# Reading an antibody interface on NrdR, one side chain at a time

An arginine on one of the helices of NrdR sits where the two chains of an antibody meet, touched by a heavy-chain asparagine and a light-chain tyrosine. The target is this transcriptional repressor from Heyndrickxia coagulans, possibly just one domain of it, and the binder is an antibody Fv. All structures and binding changes here are computed, and none is measured.

Target sequence: MEETPLIVVKKDGNREEFNREKILRGLIKACEKRPVSLDQLEKISMEIEKEIRRQGYTEVSSTLIGEMVMDRLSKVDEVAYVRFASVYRQFKDLNVFLDELKELLNKNA

Starting antibody: VH: QVQLQESGPGLVKPSQTLSLSCTVSGGSINSRDVNWSWIRQYPGKGLEWIGYIYYGVYTKYNPSLKSRITISQHTSENQFSLKLNSVTVADTAVYYCARARVGESNSWTFDIWGQGTMVTVSS VL: QSVLTQPPSASGSPGQSVTISCTGTSSDVWGLFYVSWYQHHPGKAPKLIISEDSKRPSGVPDRFSGSKSGNTASLTVSGLQAEDEAEYYCSSYGLRPIFVFGGGTKLTVL

Computed backbone of the complex, before any changes:
Amino acid sequence: MEETPLIVVKKDGNREEFNREKILRGLIKACEKRPVSLDQLEKISMEIEKEIRRQGYTEVSSTLIGEMVMDRLSKVDEVAYVRFASVYRQFKDLNVFLDELKELLNKNA
Amino acid sequence: QVQLQESGPGLVKPSQTLSLSCTVSGGSINSRDVNWSWIRQYPGKGLEWIGYIYYGVYTKYNPSLKSRITISQHTSENQFSLKLNSVTVADTAVYYCARARVGESNSWTFDIWGQGTMVTVSS
Amino acid sequence: QSVLTQPPSASGSPGQSVTISCTGTSSDVWGLFYVSWYQHHPGKAPKLIISEDSKRPSGVPDRFSGSKSGNTASLTVSGLQAEDEAEYYCSSYGLRPIFVFGGGTKLTVL
């Protein structure tokens, strides 16, 4: 195995390891009751990781990841995208948003 | 004090490729909190975002133009470029390069613009 | 094509206030995300004057203010001066394309 750790650099400069499962859980929540399969969402999360690694980065900004998620979700389901986007853009960091997501989307339907 | 300056030909013939360059001075093109955008202004004042490059390699293009656009970063020259294929008279515009910075709310704003360069597409 | 609607012109006398509106075409959460405003004097580089609905970048006079309510953003220029005569553009996050501009407003100082 030759996979290096992929490091996410937050806007405040703090660092954490990339967590594809956190992104997937956020996508699942955003697409709750939408006609979007789990397989589609797994593919999105995997494609984001593969794209970053293909370009040879070992560090990536949380901003880039957020924009990649938004772009791909917009092509899958516009309602889920709008729900996700309207809340995401109020947060300073994608990871903070993903951690809070289940409560925020339940309230904002 | 970062400054941007567009350069390239002012006249391009129809069906050819428009190529423009933007030189970044007073700062580095390598920044993880900015994107480098191209924007154009038509005669009669409309502004249209063309596309950006972010992180040196991630590009996003206006869907209305996406099949004709290539934006690239040339880090060693501290420049980024626009190629627009198969131009027509409708591509006549003032072309701006701009830096967009992400704010606290994950929104991009164009905080620095070049002076603009007029490109006329004409036989 | 513009999803952001601005009045084509506005005017005021020196010392007065003028408000320029920017209205999204959607009535739901597709309306205005964070809005920025740009001042453009012909022949010069456009200048960012308001970011994130209401934030003024360093060096922008405090007589420029921005607000947003519902689907409409507003730029207010108080204490009008001759150099404020320019074109003003709002911009926001769109969905396709991700950046959209209003049609612009020509501000005349009488």

Antibody residues are marked heavy or light and numbered sequentially along each chain. Each step makes one change to the best design so far and is judged against it.

## Step 1: heavy Arg32Val

What happens when a long, charged side chain in CDR-H1 becomes short and nonpolar?

Result: Predicted affinity falls.

Heavy Arg32 only grazes target Glu59, Val60 and Ser61, which lie on a strand. The valine variant has no reliable modelled pose, so its contacts are unknown. A positive charge near Glu59 may be worth more than such light contact suggests.

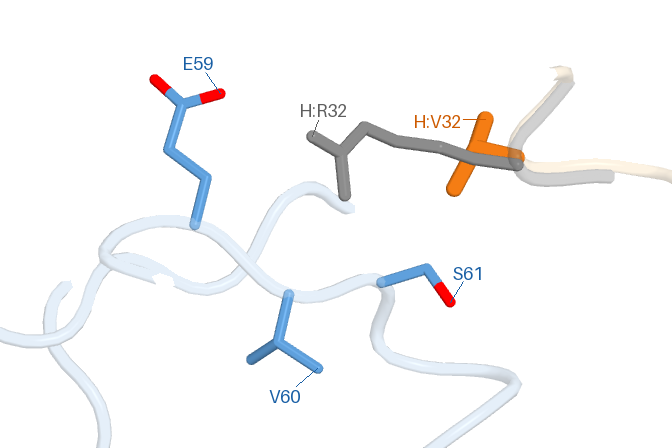
Heavy Arg32Val beside target Glu59, Val60 and Ser61, with the old side chain in gray, the new one in orange and target residues in blue. Here and below, any dashes link polar atoms that lie close in one sampled model; the text counts only contacts that most of the models share.

## Step 2: heavy Tyr55Phe

How does this CDR-H2 ring fare without its hydroxyl?

Result: The variant comes out behind in the prediction.

Heavy Tyr55 rests against target Tyr57, Val60 and Leu64 and hydrogen bonds to the backbone of Glu59. Phenylalanine keeps the ring but cannot make that bond. Its placement is uncertain, though a reasonable inference is that the hydroxyl helps anchor the ring.

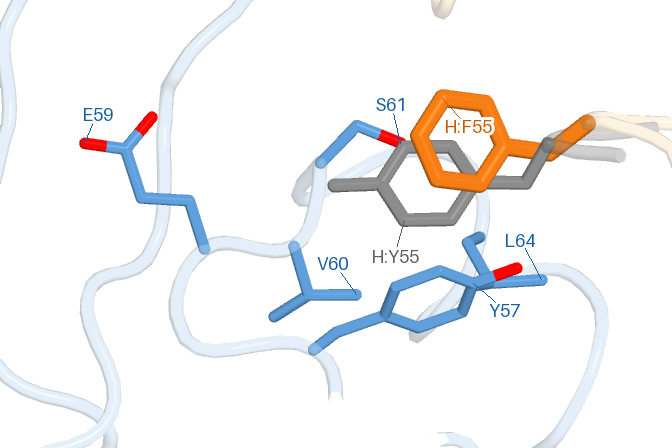
Heavy Tyr55Phe with target Tyr57, Glu59, Val60, Ser61 and Leu64.

## Step 3: heavy Asn106Asp

What does swapping an amide for an acid do in CDR-H3?

Result: The change is predicted to destabilize the complex.

Heavy Asn106 hydrogen bonds to target Lys11 and the backbones of Tyr88 and Phe91. It also lies against Tyr88 and Arg89, bonding to the latter through its own backbone. No trustworthy pose emerges for aspartate. Despite the basic residues nearby, a negative charge may sit poorly beside backbone carbonyl oxygens.

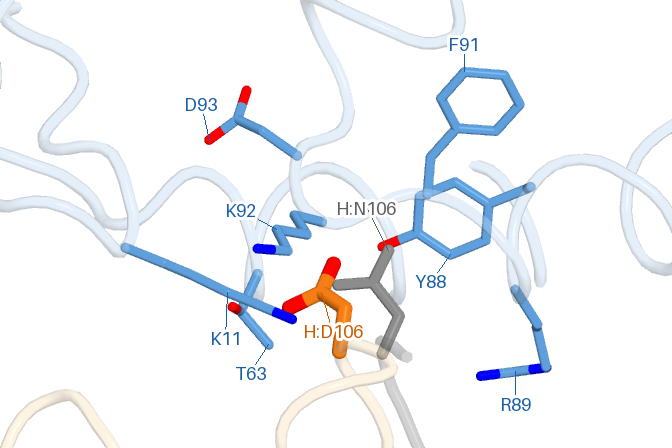
Heavy Asn106Asp, overlaid on the earlier pose, with target Lys11, Tyr88, Arg89 and Phe91 among the residues drawn.

## Step 4: light Leu95Lys

How does lysine compare with leucine in CDR-L3?

Result: With lysine, predicted affinity falls.

Light Leu95 leans on the ring of target Tyr81. The variant cannot be placed with confidence, but trading a branched, greasy side chain for a flexible, charged one plausibly weakens that hydrophobic contact.

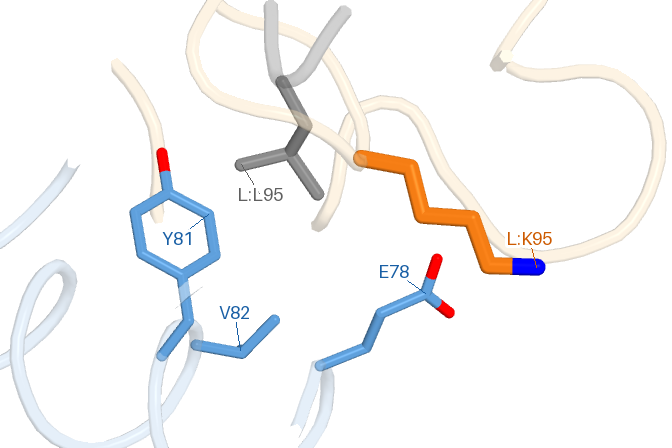
Light Leu95Lys near target Glu78, Tyr81 and Val82.

## Step 5: heavy Arg32Ile

What does isoleucine do at this CDR-H1 position?

Result: It comes out behind the arginine in the prediction.

As with valine, the pose is unresolved, leaving nothing to compare with the arginine's glancing contact along target Glu59 to Ser61. Both replacements are nonpolar and branch close to the backbone, so lost charge, lost reach or altered loop shape could each be responsible. The starting design remains the best so far.

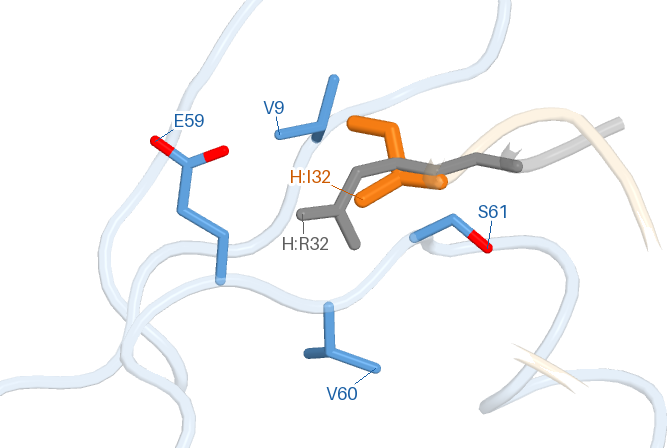
Heavy Arg32Ile with target Val9, Glu59, Val60 and Ser61.

## Step 6: heavy Tyr58Leu

What follows when a CDR-H2 aromatic ring gives way to a smaller aliphatic group?

Result: Predicted affinity rises sharply, and this becomes the best design so far.

Heavy Tyr58 lies against target Leu64 and Met68. Leucine keeps Met68 but meets Glu67 and Asp71 further along the same helix, and the antibody shifts position. Heavy Tyr54 now touches target Glu67, heavy Tyr55 reaches Ser61, and the backbone of heavy Glu104 bonds to Gln90. Hydrogen bonds from heavy Tyr54 to target Ser61 and from heavy Asn106 to the Phe91 backbone disappear.

The smaller side chain probably lets the loop settle more comfortably against the helix, so the benefit may be spread across the interface.

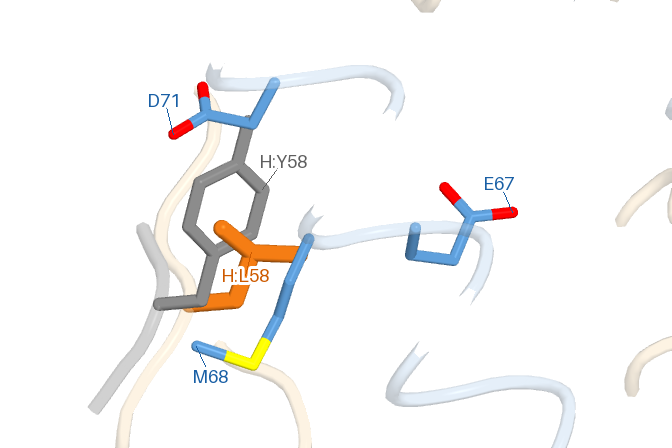
Heavy Tyr58Leu with target Glu67, Met68 and Asp71, the old binder overlaid on the new pose.

## Step 7: heavy Ser105Thr

What difference does an added methyl group make in CDR-H3?

Result: Predicted affinity holds about level, and serine stays.

Heavy Ser105 skims target Lys11, Tyr88, Arg89 and Gln90. Threonine brushes the same residues except Lys11. Neither engages firmly, which likely explains the indifference.

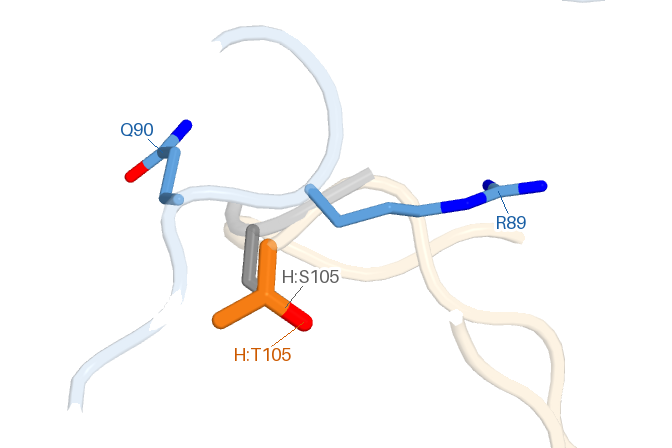
Heavy Ser105Thr beside target Arg89 and Gln90.

## Step 8: light Pro97Gln

What happens when a rigid CDR-L3 proline becomes a flexible amide?

Result: The change is predicted to stabilize the complex, and it joins heavy Leu58 in the best design so far.

Light Pro97 makes no lasting contact with the target. Glutamine hydrogen bonds to the Glu67 side chain and the backbones of Glu67 and Asp71, while nestling against Met70 and Asp71. A long, neutral amide can both donate and accept hydrogen bonds, which seems to suit this acidic stretch of helix.

The pose moves again. Heavy Tyr54 regains its bond to target Ser61, heavy Val57 meets Met68, and heavy Arg32 approaches the like-charged Arg15. Meanwhile, heavy Tyr55 leaves target Ser61, heavy Glu104 releases Gln90, and light Phe33 parts from Phe91.

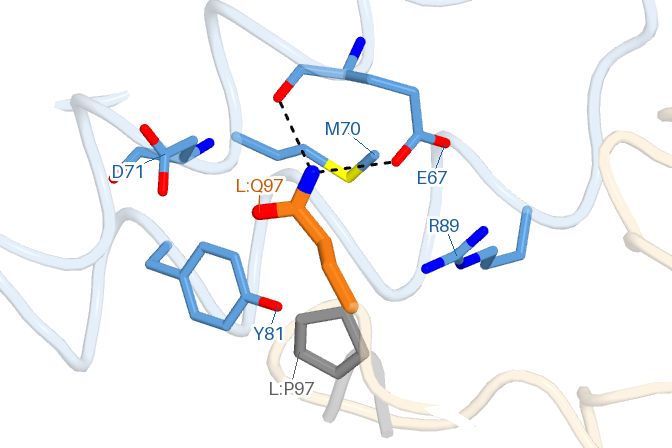
Light Pro97Gln with target Glu67, Met70, Asp71, Tyr81 and Arg89.

## Step 9: heavy Tyr55Glu

How does a carboxylate compare with tyrosine in CDR-H2?

Result: Glutamate is predicted to destabilize the complex, so tyrosine stays.

Glutamate keeps the backbone bond to target Tyr57 and the contact with Leu64. It gives up the packing against Tyr57 and Val60 and the bond to the Glu59 backbone. It bonds to target Ser61 instead, while heavy Asp33 loses its own bond there. Together with the phenylalanine outcome, this suggests that the site wants the ring and hydroxyl combined.

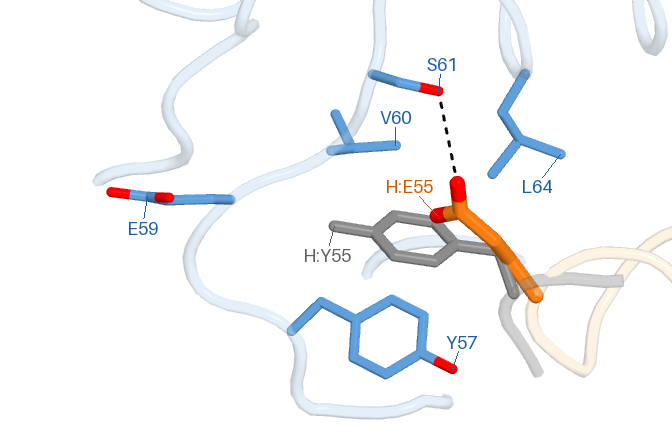
Heavy Tyr55Glu with target Tyr57, Glu59, Val60, Ser61 and Leu64.

## Step 10: light Leu32Ile

What does moving a side-chain branch do in CDR-L1?

Result: The two designs are roughly tied in the prediction, and leucine is kept.

Light Leu32 touches target Ser86, whereas isoleucine touches target Phe97. One modest contact appears to substitute for another.

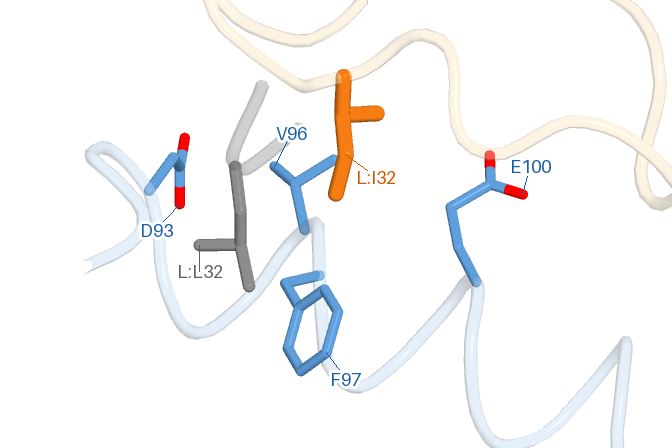
Light Leu32Ile with target Asp93, Val96, Phe97 and Glu100, the old binder overlaid on the new pose.

## Step 11: heavy Tyr54Leu

How does leucine fare in place of this CDR-H2 tyrosine?

Result: Predicted affinity hardly moves, and the change is set aside.

Heavy Tyr54 hydrogen bonds to target Ser61 and the Leu64 backbone, and covers Thr63, Leu64 and Glu67. Leucine retains only the packing against Leu64 and Glu67. Elsewhere, heavy Arg32 loses a salt bridge to target Glu59, while heavy Glu104 gains a backbone bond to Gln90 and light Phe33 meets Phe91. Such gains may offset the losses, but the contacts do not clearly explain the tie.

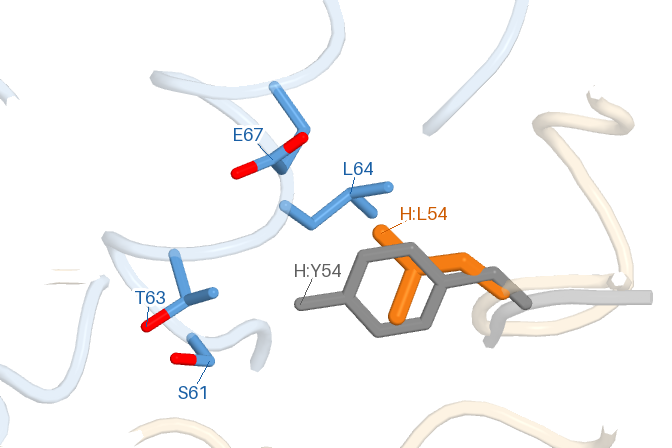
Heavy Tyr54Leu with target Ser61, Thr63, Leu64 and Glu67.

## Step 12: heavy Ser105Lys

What does a long, positive side chain do here in CDR-H3?

Result: The complex is predicted to be about as stable as before, so serine remains.

Heavy Ser105 now just brushes target Arg89, and lysine finds no consistent partner. As the threonine variant also suggests, this side chain seems peripheral to the interface.

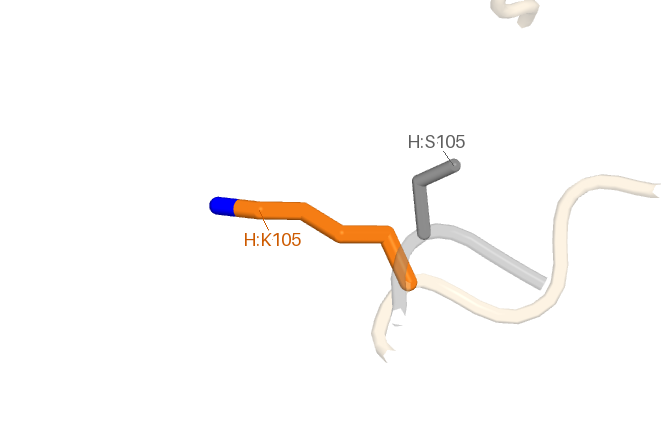
Heavy Ser105Lys, with no target residue near enough to draw.

## Step 13: heavy Asn106Tyr

What happens when the CDR-H3 amide becomes a large aromatic ring?

Result: The variant comes out about even in the prediction and is not carried forward.

Tyrosine drops the asparagine's hydrogen bonds and instead lies against target Lys11, Tyr88, Arg89 and Gln90. Light Tyr34 also reaches target Lys92, and light Asp53 forms a salt bridge with it. These contacts may compensate for the lost bonds. Since tyrosine is tolerated, aspartate's earlier setback more likely reflects its charge than a strict need for an amide.

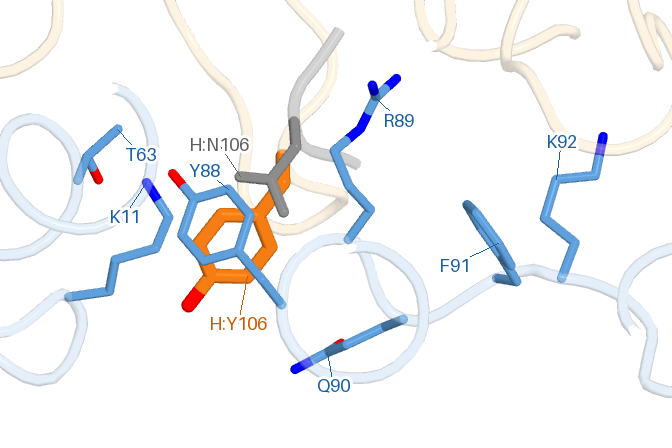
Heavy Asn106Tyr with target Lys11, Tyr88, Arg89, Gln90, Phe91 and Lys92 among the residues drawn.

## Step 14: heavy Gly56Asp

What comes of giving a CDR-H2 glycine an acidic side chain?

Result: Predicted affinity is essentially unchanged, and glycine stays.

Both residues hydrogen bond to target Gln55 through their own backbone. The carboxylate adds no contact of its own, which probably explains its small effect.

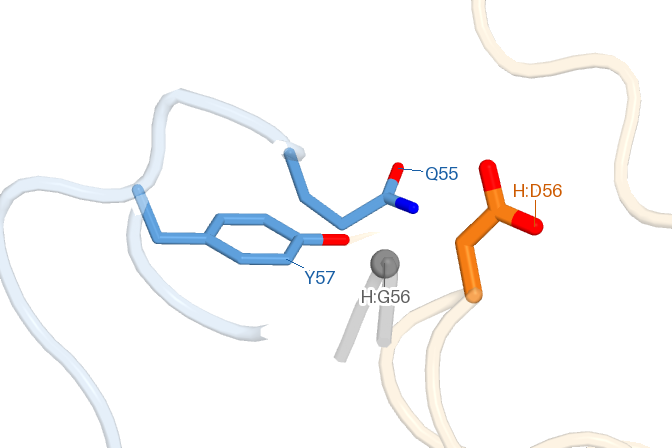
Heavy Gly56Asp near target Gln55 and Tyr57.

## The final design

The best design overall carries heavy Tyr58Leu + light Pro97Gln. Its predicted affinity is far above that of the starting antibody, and its interface is modelled with confidence.

Final antibody: VH: QVQLQESGPGLVKPSQTLSLSCTVSGGSINSRDVNWSWIRQYPGKGLEWIGYIYYGVLTKYNPSLKSRITISQHTSENQFSLKLNSVTVADTAVYYCARARVGESNSWTFDIWGQGTMVTVSS VL: QSVLTQPPSASGSPGQSVTISCTGTSSDVWGLFYVSWYQHHPGKAPKLIISEDSKRPSGVPDRFSGSKSGNTASLTVSGLQAEDEAEYYCSSYGLRQIFVFGGGTKLTVL

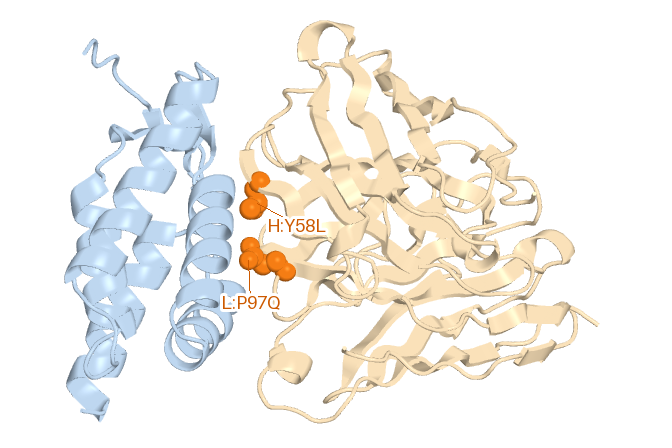
The whole complex, with the target in pale blue, the antibody in pale orange and the changed side chains as orange spheres.

## What NrdR wants from a binder

The predictions favor a close fit along the target helix bearing Glu67, Met68, Met70 and Asp71. Leucine at heavy 58 suits it much better than tyrosine, and glutamine at light 97 supplies a neutral hydrogen-bonding group where proline makes no steady contact.

Around that helix, they favor tyrosine at heavy 55 for target Tyr57, Glu59, Val60 and Leu64, arginine at heavy 32 near Glu59, and leucine at light 95 against Tyr81. Heavy 106 accepts either asparagine or tyrosine beside target Lys11, Tyr88 and Arg89. The modelled salt bridges from heavy Lys60 to target Asp71 and light Arg96 to target Glu78 persist, though neither is tested.

Heavy 54, 56 and 105 and light 32 tolerate the substitutions tried, without predicted gain. The predictions argue against valine or isoleucine at heavy 32, phenylalanine or glutamate at heavy 55, aspartate at heavy 106, and lysine at light 95.